The target was the hemerythrin-like domain-containing protein from Cutaneotrichosporon.

Target sequence: MTTIPKSAAASAAAAARLEHQWLAPSRGMAAFHASFKHAFETNYALADGSFHMHGMTLPAFLQRARGVARSLDAHHRIEEAHIFPYLHKHPSFRPSSDHVQSHRIIHDGLERYNAYLDKASRDPASYNAREFRAVMDSFRKPLYDHLDQEVRDLEPESLRAAGVTLDEVRMLPF

Starting binder sequence: MTKEEKLEKVEKRFRLLIEALGAVINQIKDIEKVGEILGVALAYLMGYIRKFFEQLQDFKDAVREYLS

Predicted starting complex, target first:
């Protein structure tokens, strides 16, 4: 094994730091999205009444289930208010209209999701696992496809191709 | 670097520091408008705060370099 010259090792370390900084947006977004997917899938799995095996009453489960909708809505609102406007000063970055349209489709699904939870909260006897899962199924695919596309759009290659600078990357909250 | 180039770097880092502070303030205003603190909103706020302190360190380093 040969030693790397001091100047070559310093250059390699600097390059590694820069690539790590460039990876922060896609990695940070992926971490948010993994949390949302996990929460969504957990609610789907528990919807059949197995929440009782975890010590939850139906009202407690319904309140837990509202959490994922609130989190996704807040996430998308912050993206539209702060993240995407900052990046969309670069015309080559994927147009915000694509992401906003995906957010609208997902929001409509979350409105149905919340409406079902509201109905079940007002009338617990009406709760039906198949109905709740059908609501979730109605927007799961566009949700997951959108979440994955956002991560790809924030990858270093995509950001650099759009002309986003490292100074701009370092201003993002990731 | 020339003295002039070092000063330009200080000025740039100050502008970025002020921009980072603005981002923190804007996120706080968003949380205040919603009227509750959600875990996602807190995560974004903490991210902006972290980036503000990174810009503060870069600004301090640039000033130190200019004065050296």
């Amino acid at each position: 094994m040969t030693t790397i010259p001091k100047s070559a090792a310093a250059s390699a370390a600097a390059a590694a730091r820069l690539e790590h900084q460039w990876l922060a947006p896609s990695r940070g977004m992926a971490a948010f999205h993994a949390s949302f997917k996990h929460a969504f899938e957990t609610n789907y799995a528990l919807a059949d009444g197995s929440f009782h095996m975890h010590g939850m009453t139906l009202p407690a489960f319904l309140q837990r289930a509202r959490g994922v909708a609130r989190s996704l809505d807040a996430h998308h609102r912050i993206e539209e208010a702060h993240i995407f406007p900052y990046l969309h000063k670069h015309p080559s970055f994927r147009p915000s209209s694509d992401h906003v349209q995906s957010h609208r489709i997902i929001h409509d699904g979350l409105e149905r999701y919340n409406a079902y939870l509201d109905k079940a909260s007002r009338d617990p006897a009406s709760y039906n696992a198949r109905e709740f899962r059908a609501v979730m199924d109605s927007f799961r695919k566009p949700l997951y496809d959108h979440l994955d596309q956002e991560v790809r759009d924030l990858e270093p290659e995509s950001l650099r191709a759009a002309g986003v600078t490292l100074d701009e990357v370092r201003m993002l909250p990731f | 670097m020339t003295k002039e180039e070092k000063l330009e770097k200080v000025e740039k880092r100050f502008r970025l520091l002020i921009e980072a502070l603005g981002a923190v303030i804007n996120q706080i205003k968003d949380i205040e408008k919603v009227g509750e603190i959600l875990g996602v909103a807190l995560a974004y706020l903490m991210g902006y705060i972290r980036k503000f302190f990174e810009q503060l360190q870069d600004f301090k380093d640039a000033v130190r370099e200019y004065l050296s």

Every structure and binding outcome described here was predicted computationally rather than measured.

The first mutant carried p.Leu16Phe in helix 1 of the binder, where leucine had rested against target Asp167. Its predicted affinity was higher than that of the starting design, and it became the template, the design on which further mutations were made. Phe16 kept the Asp167 contact and also reached target Met171. The larger ring may have covered enough nonpolar surface to offset a lost hydrogen bond between binder Lys51 and the backbone of target Leu172.

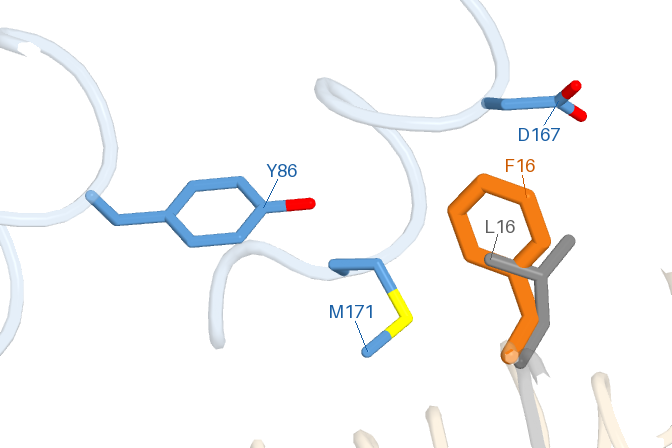
The p.Leu16Phe site, with the old side chain in gray, the new one in orange, and target Tyr86, Asp167 and Met171 in blue. In every panel, a dashed line is a polar contact in that particular model; the discussion ignores those that don't recur across predictions.

In helix 2, p.Gln55Thr replaced a glutamine that lay against target Met171. The mutation compromised predicted affinity and was not retained. Threonine only grazed Met171, suggesting that its short, branched side chain lacked the necessary reach.

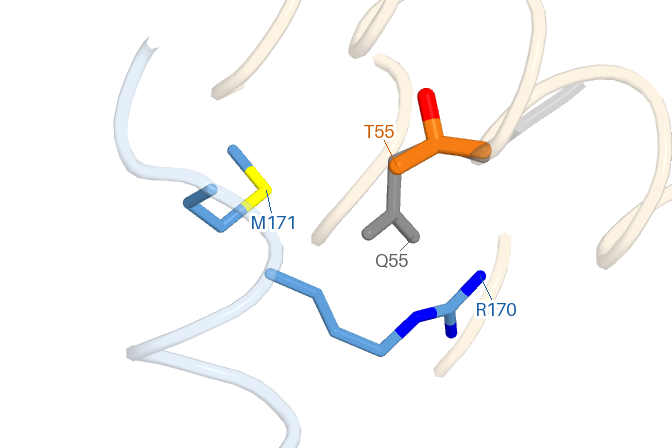
The p.Gln55Thr site beside target Arg170 and Met171.

The mutant p.Leu38Val + p.Tyr44Ser + p.Arg50Asn altered the loop and helix 2. Binder Tyr44 had nestled among target Phe32, His75, Ile78, Ile83, Pro173 and Phe174, hydrogen bonding to His75. Leu38 had only brushed target Arg70 and Ala74, and Arg50 target Pro173 and Phe174. The predictions marked this as probably a far worse binder, and the template stood. No reliable binding arrangement emerged. Loss of the large aromatic side chain was the likeliest cause, although it was not tested alone.

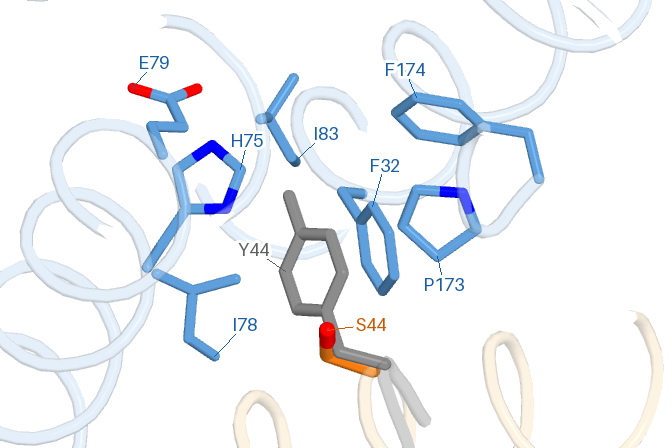
The p.Tyr44Ser site among target Phe32, His75, Ile78, Ile83, Pro173 and Phe174.

With p.Lys12His + p.Asp30Tyr + p.Asp58Lys, three charged binder residues changed. Lys12 and Asp58 had formed salt bridges with target Asp167 and Arg170, respectively, and Asp30 a hydrogen bond with target His82. Computed affinity fell far below that of the template, which was kept. His12 hydrogen bonded to Asp167, Tyr30 leaned on target Arg77 and Ile78, and Lys58 placed a positive charge beside Arg170, which also lost its bridge to binder Glu54. Disrupted charge pairing plausibly contributed.

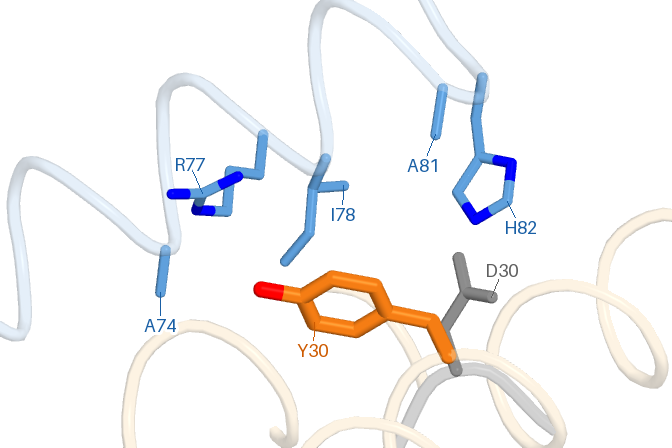
The p.Asp30Tyr site near target Arg77, Ile78 and His82.

The combination p.Gln27Leu + p.Val34Lys + p.Ala41Asp replaced residues with only glancing contacts: Gln27 with target Ile78 and His82, Val34 with target Arg77, and Ala41 with target Ile78. These mutations boosted predicted affinity, and all three entered the template. In helix 1, Leu27 settled against Ile78 and His82 while Lys34 skimmed target Ala74; in helix 2, Asp41 lightly touched Ala74 and Ile78. Binder Glu36 gained a salt bridge to target Arg70. Both this bridge and leucine's nonpolar packing may have helped, but no single mutation could be credited.

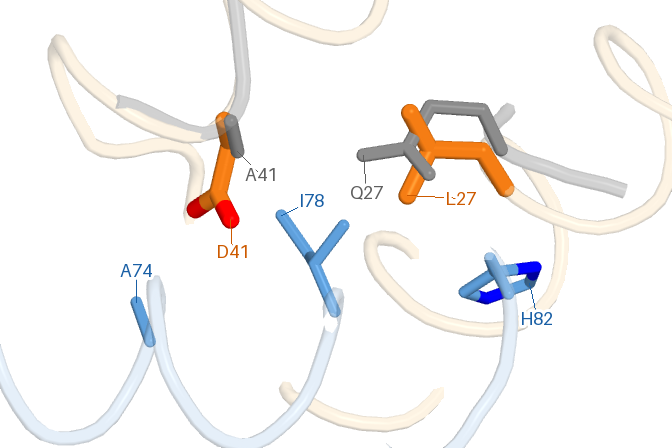
The p.Gln27Leu + p.Ala41Asp sites with target Ala74, Ile78 and His82.

Next came p.Arg13Met + p.Asn26Tyr + p.Arg50Glu. Binder Arg13 had paired with target Asp167, close to the like charge of target Arg170. Asn26 had grazed target His82, and Arg50 target Pro173 and Phe174. The mutant was predicted to be a far worse binder and was set aside. Met13 and Glu50 made no lasting contact, whereas Tyr26 lay across target Arg77, Ile78, Ala81 and His82. Binder Leu27 lost its packing and Asp30 its hydrogen bond with His82, and these losses, with the missing Arg13 bridge, perhaps outweighed the gains.

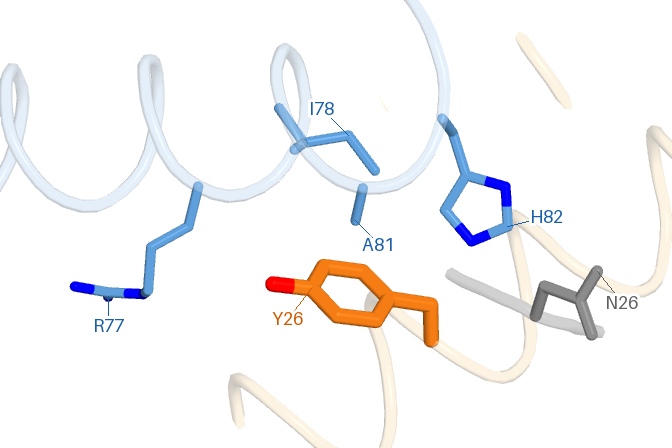
The p.Asn26Tyr site with target Arg77, Ile78, Ala81 and His82.

The mutation p.Lys51Glu reversed the charge of a helix 2 residue lying against target Arg170. Relative to the template, modelled affinity was far lower, and the mutation was dropped. The binder shifted, Glu51 met target Phe32, and binder Gln55 lost its packing against target Met171. Although glutamate might have paired with Arg170, this site apparently suited lysine's long, positively charged side chain.

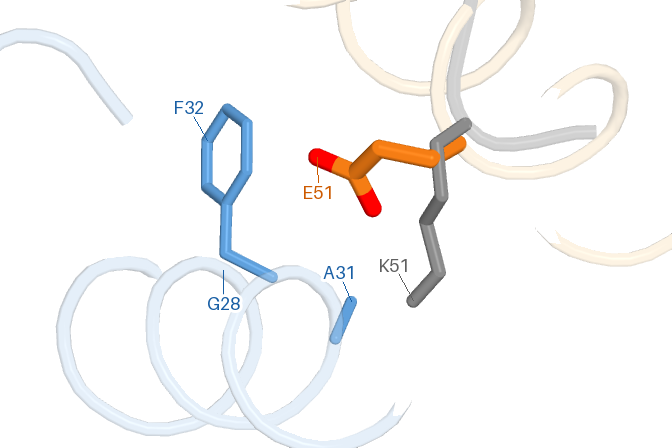
The p.Lys51Glu site with target Gly28, Ala31 and Phe32, the old binder superimposed on the new pose.

In p.Glu19Gln + p.Tyr44Arg + p.Glu54Met, binder Glu19 had brushed target Tyr86 and Met171, Tyr44 had filled the largely nonpolar patch around target Phe32, and Glu54 had bridged to target Arg170. The mutations weakened predicted binding and were not kept. Gln19 remained peripheral, and Met54 touched Arg170 without pairing charges. Arg44 preserved most of tyrosine's packing but lost target His75, hydrogen bonding instead to the backbone of target Pro173. Either a charge in nonpolar surroundings or the lost salt bridge could have been responsible.

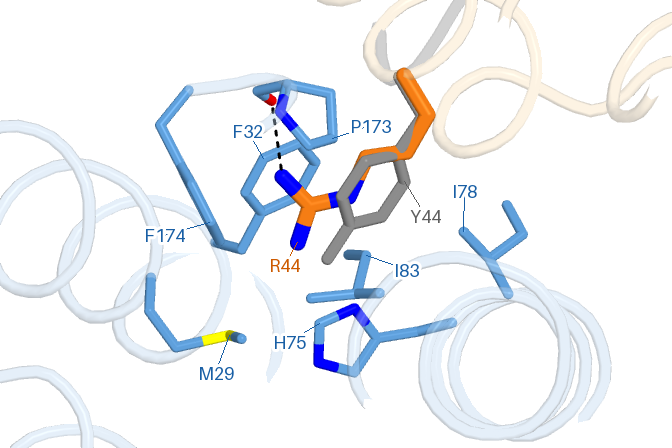
The p.Tyr44Arg site among target Phe32, His75, Ile78, Ile83, Pro173 and Phe174.

The helix 1 mutant p.Phe16Leu + p.Leu27Met + p.Lys34Ser changed the residues contacting, respectively, target Asp167 and Met171, target Ile78 and His82, and, faintly, target Ala74. It was computed to be a roughly neutral change, leaving the template in place. Leu16 lost Met171, Met27 preserved leucine's contacts, and Ser34 grazed target Arg77. New salt bridges from binder Asp30 and Asp41 to Arg77 may have compensated for the missing ring.

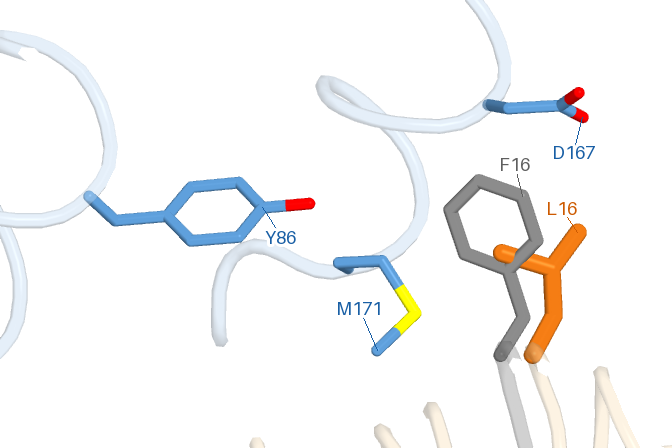
The p.Phe16Leu site with target Tyr86, Asp167 and Met171.

In the binder's loop, p.Leu38Pro replaced a leucine resting on target Arg70. Predicted affinity was lower than the template's, so leucine stayed. Pro38 had no persistent contact, and the bridge from binder Glu36 to Arg70 disappeared, possibly because proline's constrained backbone reshaped the loop.

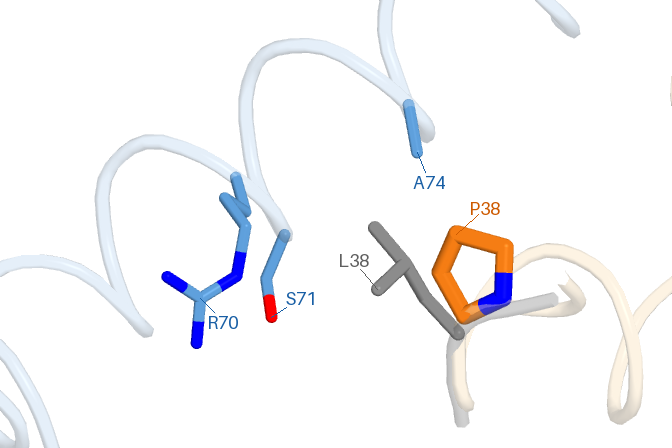
The p.Leu38Pro site beside target Arg70, Ser71 and Ala74.

The mutation p.Lys51Phe substituted an aromatic ring for the lysine lying against target Arg170. It severely compromised predicted affinity and was discarded. Phe51 nevertheless touched every target residue from Arg170 to Phe174. Binder Val40 lost its contact with target Ser71, but the contacts did not readily explain so large a decline.

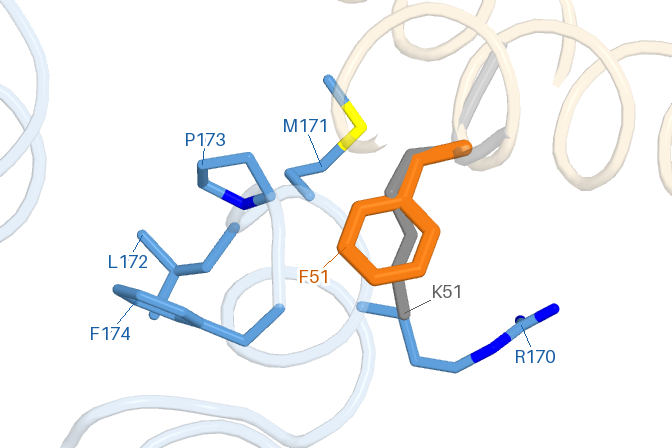
The p.Lys51Phe site along target Arg170 to Phe174.

In helix 1, p.Lys33Arg changed a residue with no stable target contact. Modelling indicated a probably neutral change, which was not adopted. Arg33 likewise found no partner, as might be expected of a conservative exchange away from the interface.

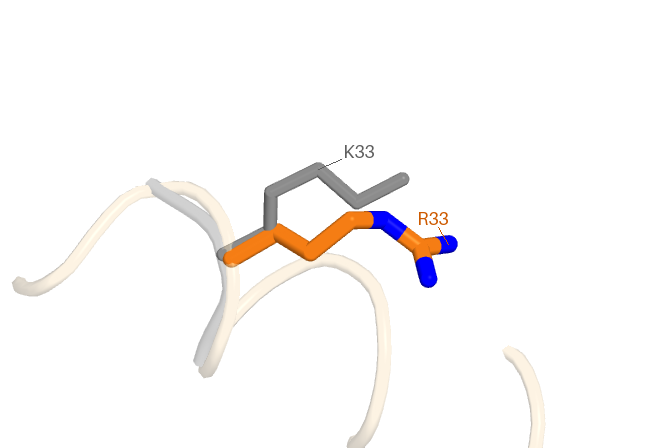
The p.Lys33Arg site, with no target residue near enough to draw.

The loop mutation p.Glu36Asp shortened the side chain that bridged to target Arg70. Computed affinity seemed about the same as that of the template, which was retained. Asp36 scarcely reached Arg70, implying that this salt bridge contributed little.

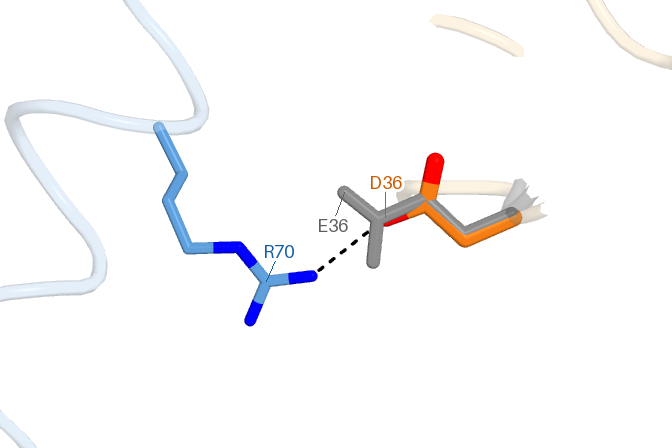
The p.Glu36Asp site with target Arg70.

In helix 2, p.Tyr48Phe removed the hydroxyl from a ring resting on target Pro173. The mutation essentially spared predicted affinity but was not carried forward. Phe48 kept that contact and added target His82, so the hydroxyl appeared dispensable.

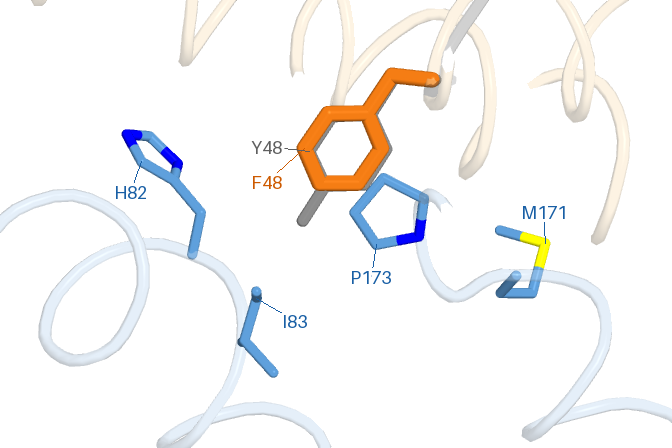
The p.Tyr48Phe site with target His82, Ile83, Met171 and Pro173.

In p.Leu38Pro + p.Val40Ile + p.Lys51Arg, binder Leu38 and Lys51 had lain against target Arg70 and Arg170, respectively, and Val40 against target Phe36, Ser71, Ala74 and His75. The predictions classed it as probably a worse binder, and it was not kept. Ile40 additionally reached target Phe32, while Arg51 hydrogen bonded to the backbone of target Val169, Arg170 and Leu172, albeit near the positive charge of Arg170. Pro38 again lost contact and could have accounted for the decline, leaving the effects of the other mutations unresolved.

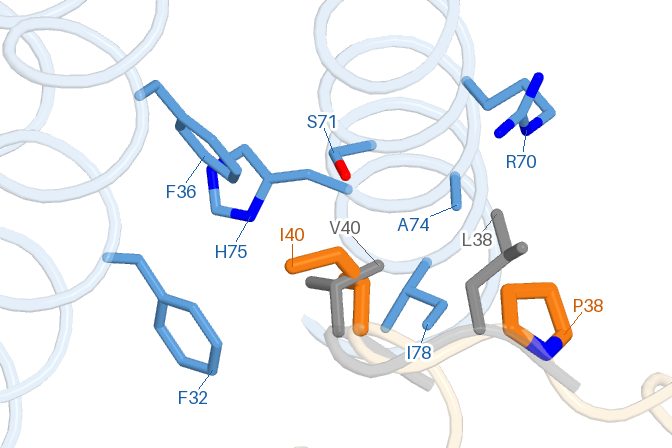
The p.Val40Ile + p.Leu38Pro sites with target Phe32, Phe36, Arg70, Ser71, Ala74 and His75.

The best design overall carried p.Leu16Phe + p.Gln27Leu + p.Val34Lys + p.Ala41Asp. It had a confidently modelled interface and was predicted to bind far better than the starting design.

Final binder sequence: MTKEEKLEKVEKRFRFLIEALGAVINLIKDIEKKGEILGVDLAYLMGYIRKFFEQLQDFKDAVREYLS

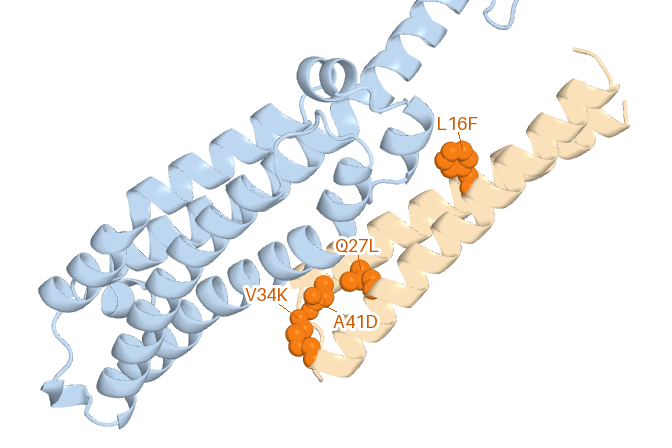
The final complex, with the target in pale blue, the binder in pale orange, and side chains differing from the start as orange spheres.

Taken together, the predictions favored a binder with an aromatic residue such as Tyr44 in the target patch formed by Phe32, His75, Ile78, Ile83, Pro173 and Phe174, flanked by binder Val40 and either tyrosine or phenylalanine at position 48. They favored Phe16 and the long side chain of Gln55 against target Met171, and accepted leucine or methionine at position 27 against target Ile78 and His82. Around this core, the preferred designs paired binder Lys12 and Arg13 with target Asp167, paired binder Glu54 and Asp58 with target Arg170, and kept binder Leu38 and Lys51. The predictions disfavored proline at binder position 38, glutamate or phenylalanine at 51, threonine at 55, and combinations that replaced Tyr44 or broke those charge pairs, even where new contacts formed.